Minibinder design against a YprB ribonuclease H-like domain

The target is the YprB ribonuclease H-like domain-containing protein from Hadesarchaea archaeon.

Target sequence: MMKTLYLDIETTSRKADEGMIIAIGVLTGDEPEVVFAETLEEEKRILLWLKDKLKDCELIITWYGSGFDIPFLITRGIVHGLDMSQLEEIPMLDLCEWCKAKLLLSSNSLQAVAKFLGVWEAGNFSGADVGTLFKMSSKGNFEARRQIVQHCREDLLALKRVHGKLEQIFGGFLRKNSNKE

Starting binder: MSEAIDEFLAYIEEKYDDDDEVSLFEAEDVAYRFFNDKIKYGGSGLSEELLEDMEEIGKAFNKAKKILYKDLDIEDYEKISAKEFIEIFRKAAA

A model of the two together, with the target as the first chain:
Amino acid sequence: MMKTLYLDIETTSRKADEGMIIAIGVLTGDEPEVVFAETLEEEKRILLWLKDKLKDCELIITWYGSGFDIPFLITRGIVHGLDMSQLEEIPMLDLCEWCKAKLLLSSNSLQAVAKFLGVWEAGNFSGADVGTLFKMSSKGNFEARRQIVQHCREDLLALKRVHGKLEQIFGGFLRKNSNKE
Amino acid sequence: MSEAIDEFLAYIEEKYDDDDEVSLFEAEDVAYRFFNDKIKYGGSGLSEELLEDMEEIGKAFNKAKKILYKDLDIEDYEKISAKEFIEIFRKAAA
């Protein structure tokens, strides 16, 4: 069976040289695992955590990871002296790019696509600004940290539901384009 | 030992067998899930009492990280047994 990992990150900036990764989330079964970094030293350690999670991974699935998550992770690895090139070696299915190319929808946000496919589930994340939540978390506010983690968790679950629906509709066509085994 | 700490460690025991491996990062993720459940099933949502419990558990995690690193030379991304985590966390919360 293909060992698939859904990946999502939360950051303080859209640019990897202007901010840091503050959460890394992975989903391999039914329960997301999300780890949080408050400091640069912790950022290095959650990158090391991710490297371990990738050891047996055969397929990475992302929402726009080709243009955001992967380059962000690699660049932060450079900052910490960590070799994150493993992320380029593992095959990746970027569902955002796939949907843009194949569905021609009015919006390519994960939420909009999930709603279109009928698999959107309202979550517990408040919608608060992640940058504001991070400032609160750095002052010891555990609830602000929980909200950032919840956002990442909900995105991973939505990503898995979108992937599952697309597999149901397109089946082997989707797997053929993402799976080279 | 506070009620919040005991409840959280009971939640950990439901998720892991003694020999299962967990890092402090992963155990902290389980703590977020523990509080998600309390908010969902607690009847009052995010109460002042729950915020105090979160603060207490957050402080215990900070101390546990220090114990793990200083006493055992183990980083917060490295795996330990669930039994070891519980022992360290109780010490940190004391």

All structures and outcomes here are computed predictions, judged at the binding interface, and none is measured.

Trial 1. Leu51Lys and Met54Arg alter helix 3 of the starting binder, the first reference. Both original residues rest against target Glu143, and Met54 also meets Phe142. In a word, predicted binding is worse, and by a wide margin. The variant has no reliable docked position. Positive charges might seem to suit Glu143, but this patch may depend more on nonpolar contact.

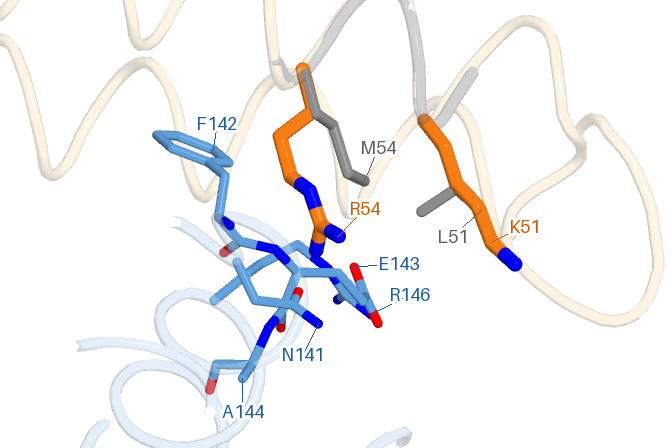
Leu51Lys and Met54Arg laid onto the earlier design's pose near target Phe142, Glu143 and Arg146, with old side chains gray, new ones orange and target residues blue. Dashes in these pictures mark polar contacts in a single prediction; some don't hold up in repeat predictions, and the text doesn't count them.

Trial 2. Asp29Ala and Glu75Asp change two binder acids. Asp29, in helix 2, lies against target Glu33 and Val34, hydrogen-bonds to the Val34 backbone and forms a salt bridge with Arg153. Glu75, in a loop, leans on target Arg45. Under this variant, interaction with the target is predicted to be strongly disfavoured. No dependable complex emerges. Alanine cannot make the polar contacts of Asp29, though the shorter reach of Asp75 may also matter.

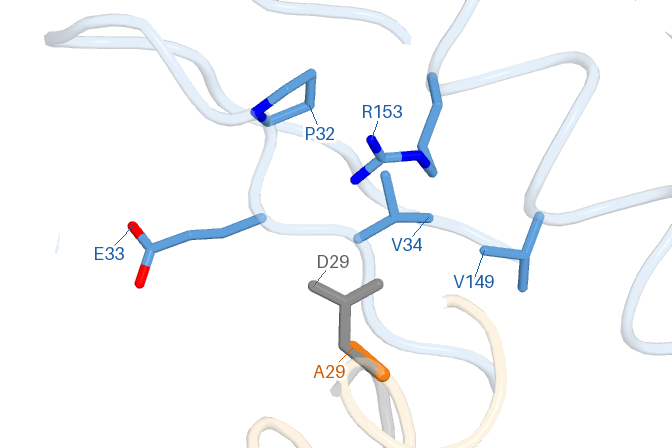
Asp29Ala, with target Glu33, Val34 and Arg153.

Trial 3. Ile88Val shortens a residue in binder helix 4 that has no lasting contact with the target. Predicted affinity improves over the reference. Val88 makes no steady contact either, so the interface does not explain the gain. The variant becomes the reference.

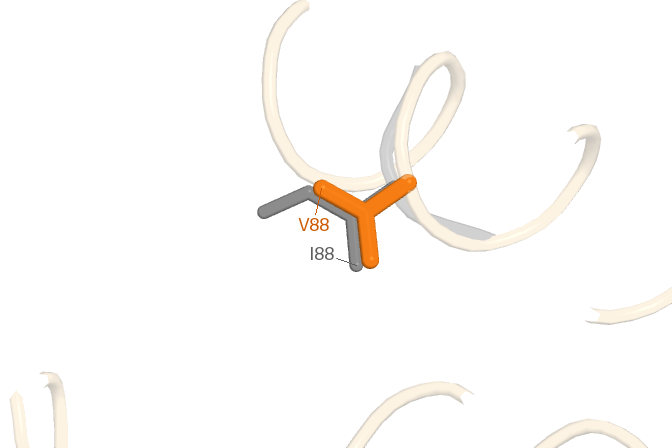
Ile88Val, with no target residue close enough to draw.

Trial 4. Asp29Pro and Tyr32Phe both fall in binder helix 2. Asp29 sits against target Glu33 and Val34, and Tyr32 against Phe142, Arg145, Arg146 and Val149. The thing to know about this pair is that it greatly weakens the predicted interaction. The binder's placement becomes uncertain. Proline removes the acid and tends to disrupt helices, making it the likelier cause, but the loss of the tyrosine hydroxyl is not tested separately.

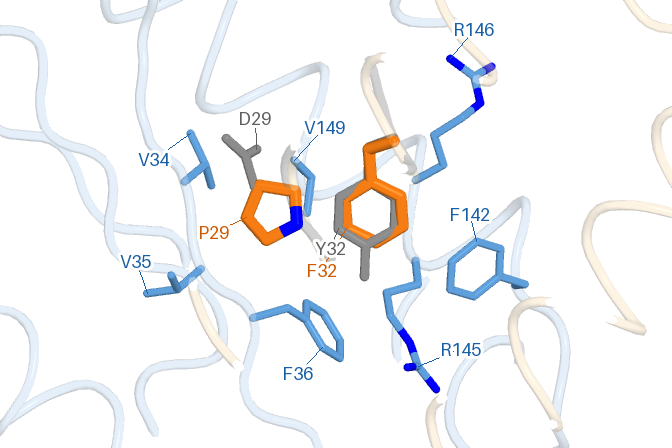
Asp29Pro and Tyr32Phe, with target Val34, Phe142, Arg145, Arg146 and Val149.

Trial 5. Asp29Trp and Leu51Phe put aromatic rings where the binder touches target Glu33 and Val34, and Glu143, respectively. The computed call is much worse. No convincing binding arrangement is found. Either ring could crowd the interface, and tryptophan also gives up the charge of Asp29.

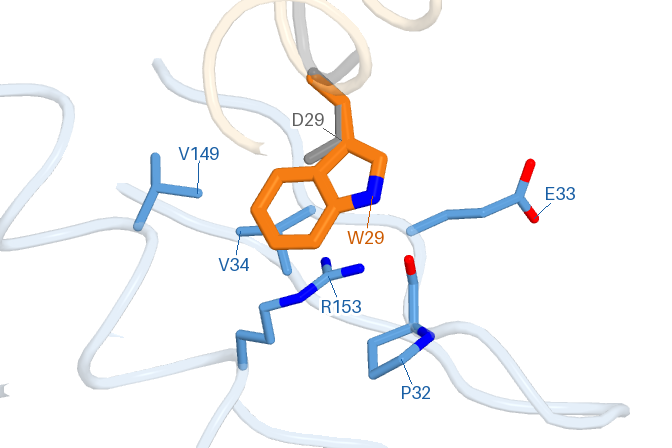
Asp29Trp laid onto the earlier design's pose, with target Glu33, Val34 and Arg153.

Trial 6. Leu51Met and Met54Leu swap the binder residues covering target Glu143 and, for Met54, Phe142. The variant is expected to bind less strongly. Leu54 keeps both contacts and adds Arg146, while Met51 only grazes Glu143. Binder Glu55 gains contact with Phe142 and Glu75 pairs with Arg45, but Tyr32 and Phe35 lose Phe142, and Asp29 loses Glu33. Side-chain shape therefore seems to matter here, even among nonpolar residues.

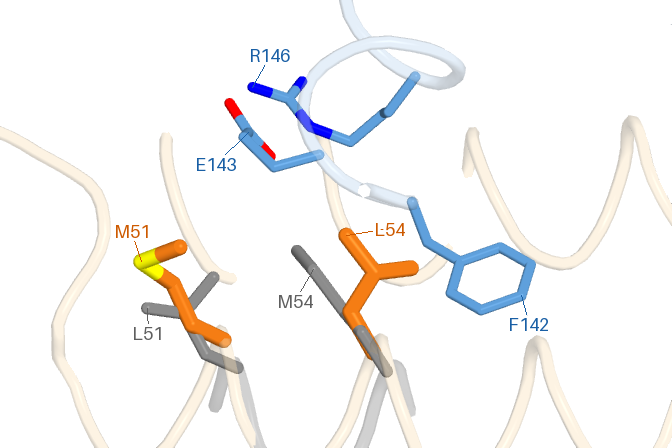
Leu51Met and Met54Leu, with target Phe142, Glu143 and Arg146.

Trial 7. Gly58Thr changes a binder helix 3 residue that just brushes target Phe142, and Tyr77Gln changes a loop residue resting on target Arg45 and Leu48. In a word, the prediction is worse, heavily so. The binder finds no well-defined position. Threonine may fit poorly in the space left by glycine, or glutamine may offer nothing in exchange for the ring.

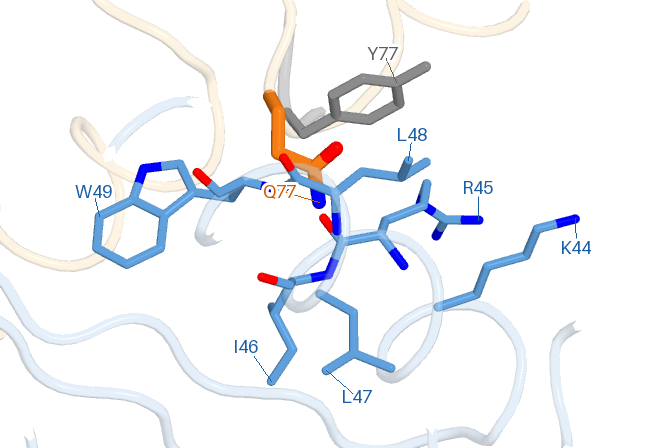
Tyr77Gln laid onto the earlier design's pose, with target Arg45, Leu48 and Trp49.

Trial 8. Tyr69Lys replaces a binder helix 3 residue with no steady target contact. Asp76Leu replaces a loop acid that pairs with target Arg45 but sits near the like charge of Glu42. Under this variant, the modelled interaction is favoured. Lys69 lightly touches Glu41, and Leu76 rests on Glu42. Binder Glu75 now bridges to Arg45, although Lys65 comes near the positive Arg145. Together the substitutions probably suit the two target glutamates better while Arg45 keeps an acidic partner. Both enter the reference.

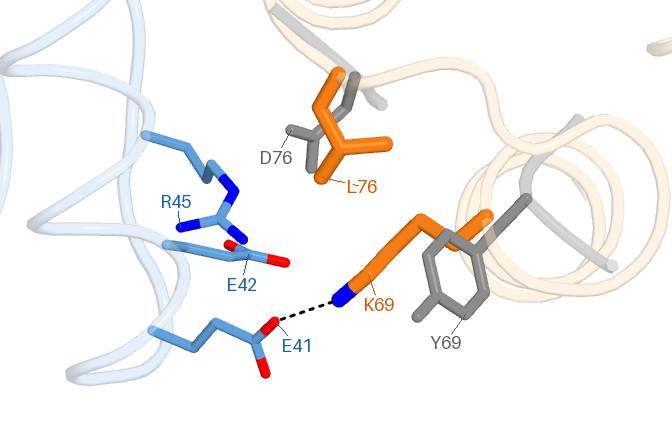
Tyr69Lys and Asp76Leu, with target Glu41, Glu42 and Arg45.

Trial 9. Glu75Ala removes the binder loop acid that forms a salt bridge with target Arg45. Predicted affinity declines sharply from the reference. The complex can no longer be placed with confidence. With Asp76 already gone, this substitution probably leaves Arg45 without a countercharge from the loop.

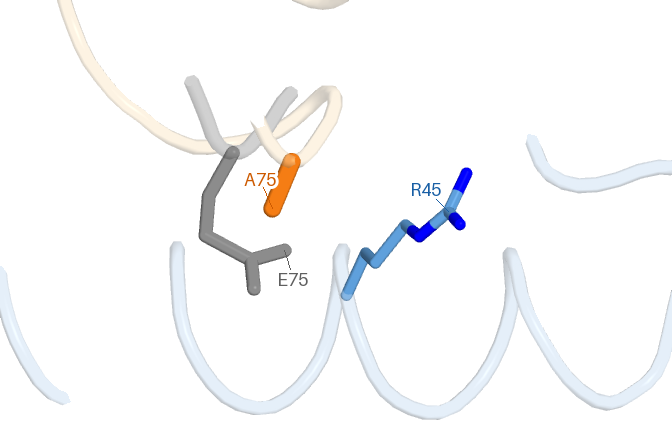
Glu75Ala, with target Arg45.

Trial 10. Glu26Arg reverses a charge in binder helix 2, where Glu26 hydrogen-bonds to target Trp49 and pairs with Lys53, despite lying near Glu33. Asn62Tyr enlarges a helix 3 residue that skims target Glu38. The thing to know is that the modelled interaction weakens greatly. Arg26 bridges to Glu33 but drops Trp49 and Lys53, and Tyr62 has no steady contact. Binder Asp29 also loses its hold on Val34, and Arg33 its packing on Arg153. The new salt bridge apparently cannot make up for these losses.

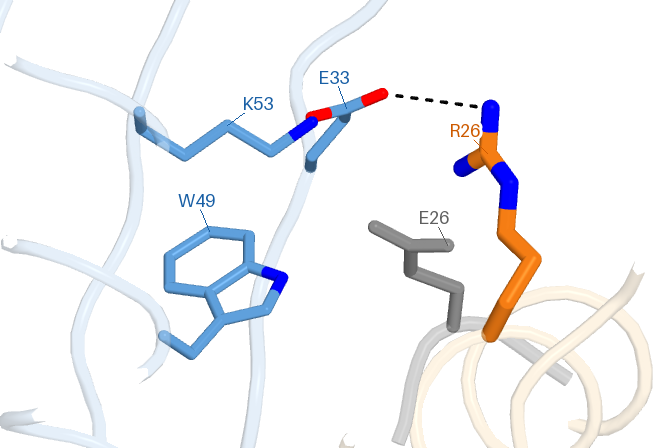
Glu26Arg, with target Glu33, Trp49 and Lys53.

Trial 11. Lys70Glu alters a binder helix 3 residue without steady target contact, and Tyr77Asp replaces the loop ring lying on target Arg45, Leu48 and Trp49. The computed call is better. Asp77 gives up Leu48 and Trp49 but stays against Arg45 and forms a salt bridge with it. Glu70 makes no lasting contact, and binder Glu75 now sits near the like-charged Glu41. Pairing with Arg45, which an uncharged glutamine cannot do, is a plausible reason, though Glu70 may contribute. This variant is the new reference.

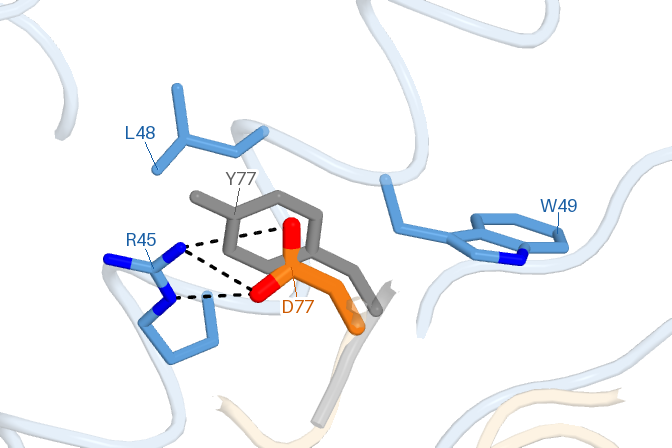
Tyr77Asp, with target Arg45, Leu48 and Trp49.

Trial 12. Tyr32Asp and Asn36Thr shorten two residues in binder helix 2. Tyr32 lies against target Phe142, Arg145, Arg146 and Val149, and Asn36 hydrogen-bonds to Arg146 and Gln150. The variant is predicted to bind less strongly. Both new residues keep those partners, and Asp32 adds a salt bridge to Arg145. Binder Lys15 pairs with target Glu31, while Arg33 stops packing there. A small acid probably covers this partly nonpolar surface less well than a ring.

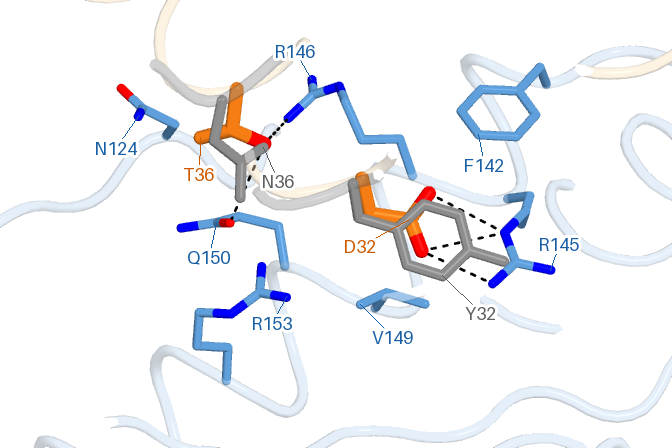
Tyr32Asp and Asn36Thr, with target Phe142, Arg145, Arg146, Val149 and Gln150.

Trial 13. Gly58Tyr adds a ring where binder helix 3 only just reaches target Phe142. In a word, predicted binding is worse, and substantially so. Tyr58 does settle against Phe142, so the contacts alone do not explain the drop. Its bulk may hinder the close approach that glycine allows.

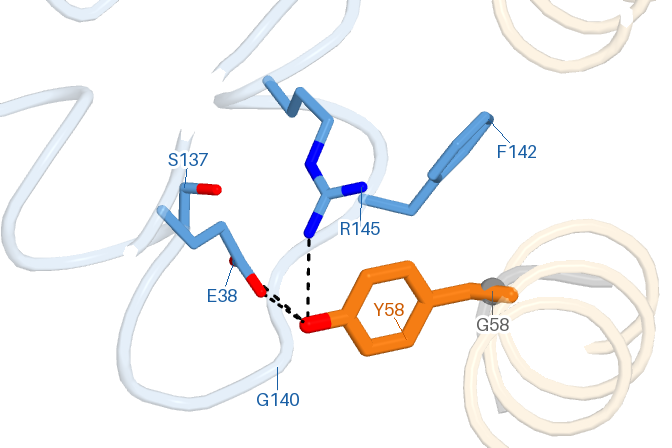
Gly58Tyr, with target Glu38, Ser137, Gly140, Phe142 and Arg145.

Trial 14. Gly58Tyr, at the binder's light contact with target Phe142, is combined with Asp73Gly, at a loop position with no steady target contact. Under this variant, interaction is predicted to be disfavoured. Tyr58 again meets Phe142, Gly73 has no stable partner, and binder Asp29 gains contact with target Glu33. The loss is smaller than with Gly58Tyr alone, perhaps because a more flexible loop lets the binder adjust.

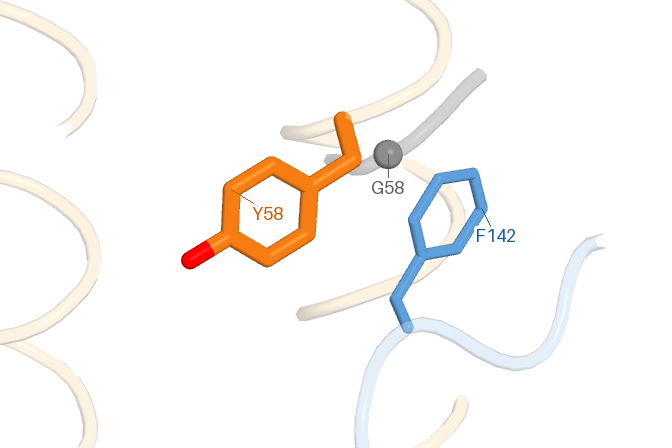
Gly58Tyr, with target Phe142.

Trial 15. Glu55Asn and Gly58Tyr both lie in binder helix 3, where Glu55 has no steady target contact and Gly58 brushes Phe142. Computed affinity declines from the reference. Asn55 grazes target Gly140, Asn141 and Phe142. Tyr58 hydrogen-bonds to Glu38 and the Ser137 backbone and lies against Gly140, Phe142 and Arg145. However, binder Asp29 loses its salt bridge to Arg153, suggesting that fitting the ring costs contact elsewhere.

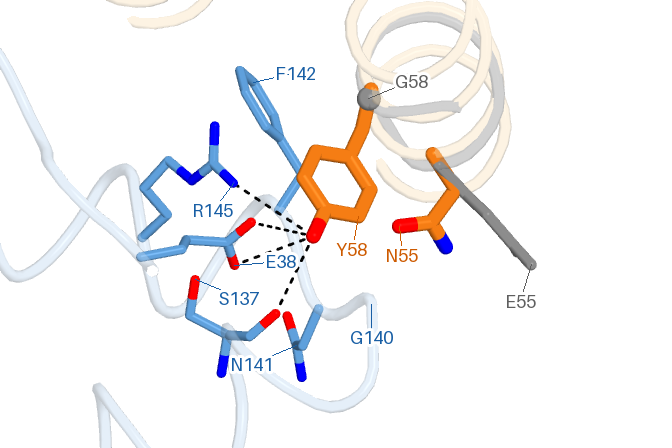
Glu55Asn and Gly58Tyr, with target Glu38, Ser137, Gly140, Asn141, Phe142 and Arg145.

Trial 16. Tyr32Asp, this time alone, replaces the binder ring set against target Phe142, Arg145, Arg146 and Val149. The thing to know is that it severely weakens the predicted interaction. Asp32 bridges to Arg145 but no longer packs against it, and binder Glu28 picks up that contact. Asp29 loses its hydrogen bond to the target Val34 backbone. Charge pairing seems a poor replacement for the ring, and Asn36Thr appears to have softened the loss in trial 12.

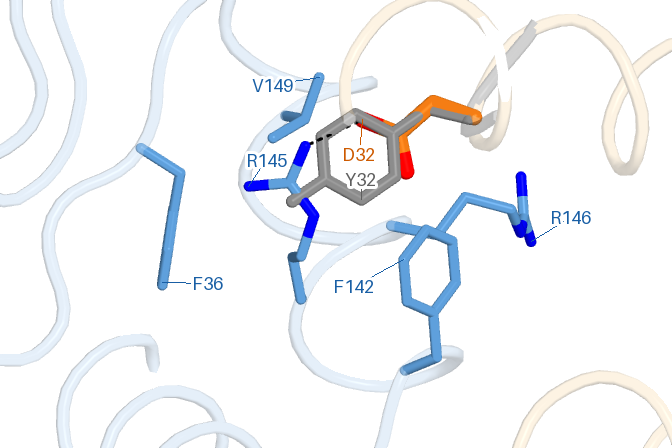
Tyr32Asp, with target Phe142, Arg145, Arg146 and Val149.

Trial 17. Phe35Met replaces a ring in binder helix 2 that rests on target Phe142. The computed call is worse. Met35 only skims Phe142 and Arg146, although binder Asp29 gains contact with Glu33. A flexible chain probably matches the target's ring less well than another aromatic ring does.

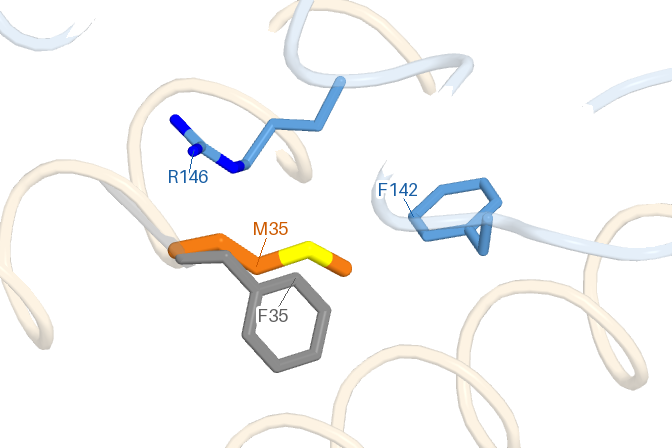
Phe35Met, with target Phe142 and Arg146.

The best design is the variant from trial 11, carrying Tyr69Lys, Lys70Glu, Asp76Leu, Tyr77Asp and Ile88Val. It is predicted to bind far better than the starting binder, with a confidently modelled interface in which Lys69 forms a salt bridge with target Glu41.

Final binder: MSEAIDEFLAYIEEKYDDDDEVSLFEAEDVAYRFFNDKIKYGGSGLSEELLEDMEEIGKAFNKAKKILKEDLDIELDEKISAKEFIEVFRKAAA

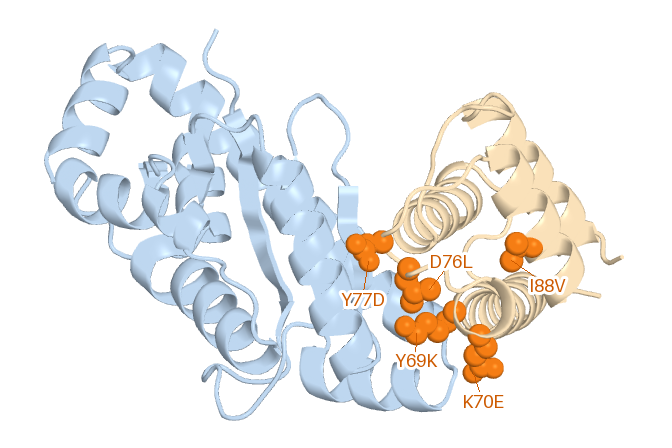
The final complex, with the target pale blue, the binder pale orange and side chains that differ from the start as orange spheres.

Around target Phe142 and Glu143, the predictions favour aromatic residues at binder positions 32 and 35, the original Leu51 and Met54, and glycine at 58. Along helix 2, they favour keeping Glu26 for target Trp49 and Lys53, and Asp29 for the Val34 backbone and Arg153, although neither was changed alone. Binder Phe25 against target Val35, Arg45 and Ile46, Glu28 paired with Arg145, and Asn36 bonded to Arg146 and Gln150 also remain in the final interface.

At target Arg45, the predictions favour acids at binder positions 75 and 77, with the clearest evidence for Glu75. Beside target Glu41 and Glu42, they favour lysine at 69 together with leucine at 76. They disfavour removing the Glu75 acid, adding tyrosine at 58, placing positive charges at 51 and 54 together, and giving up the ring at 32 or 35.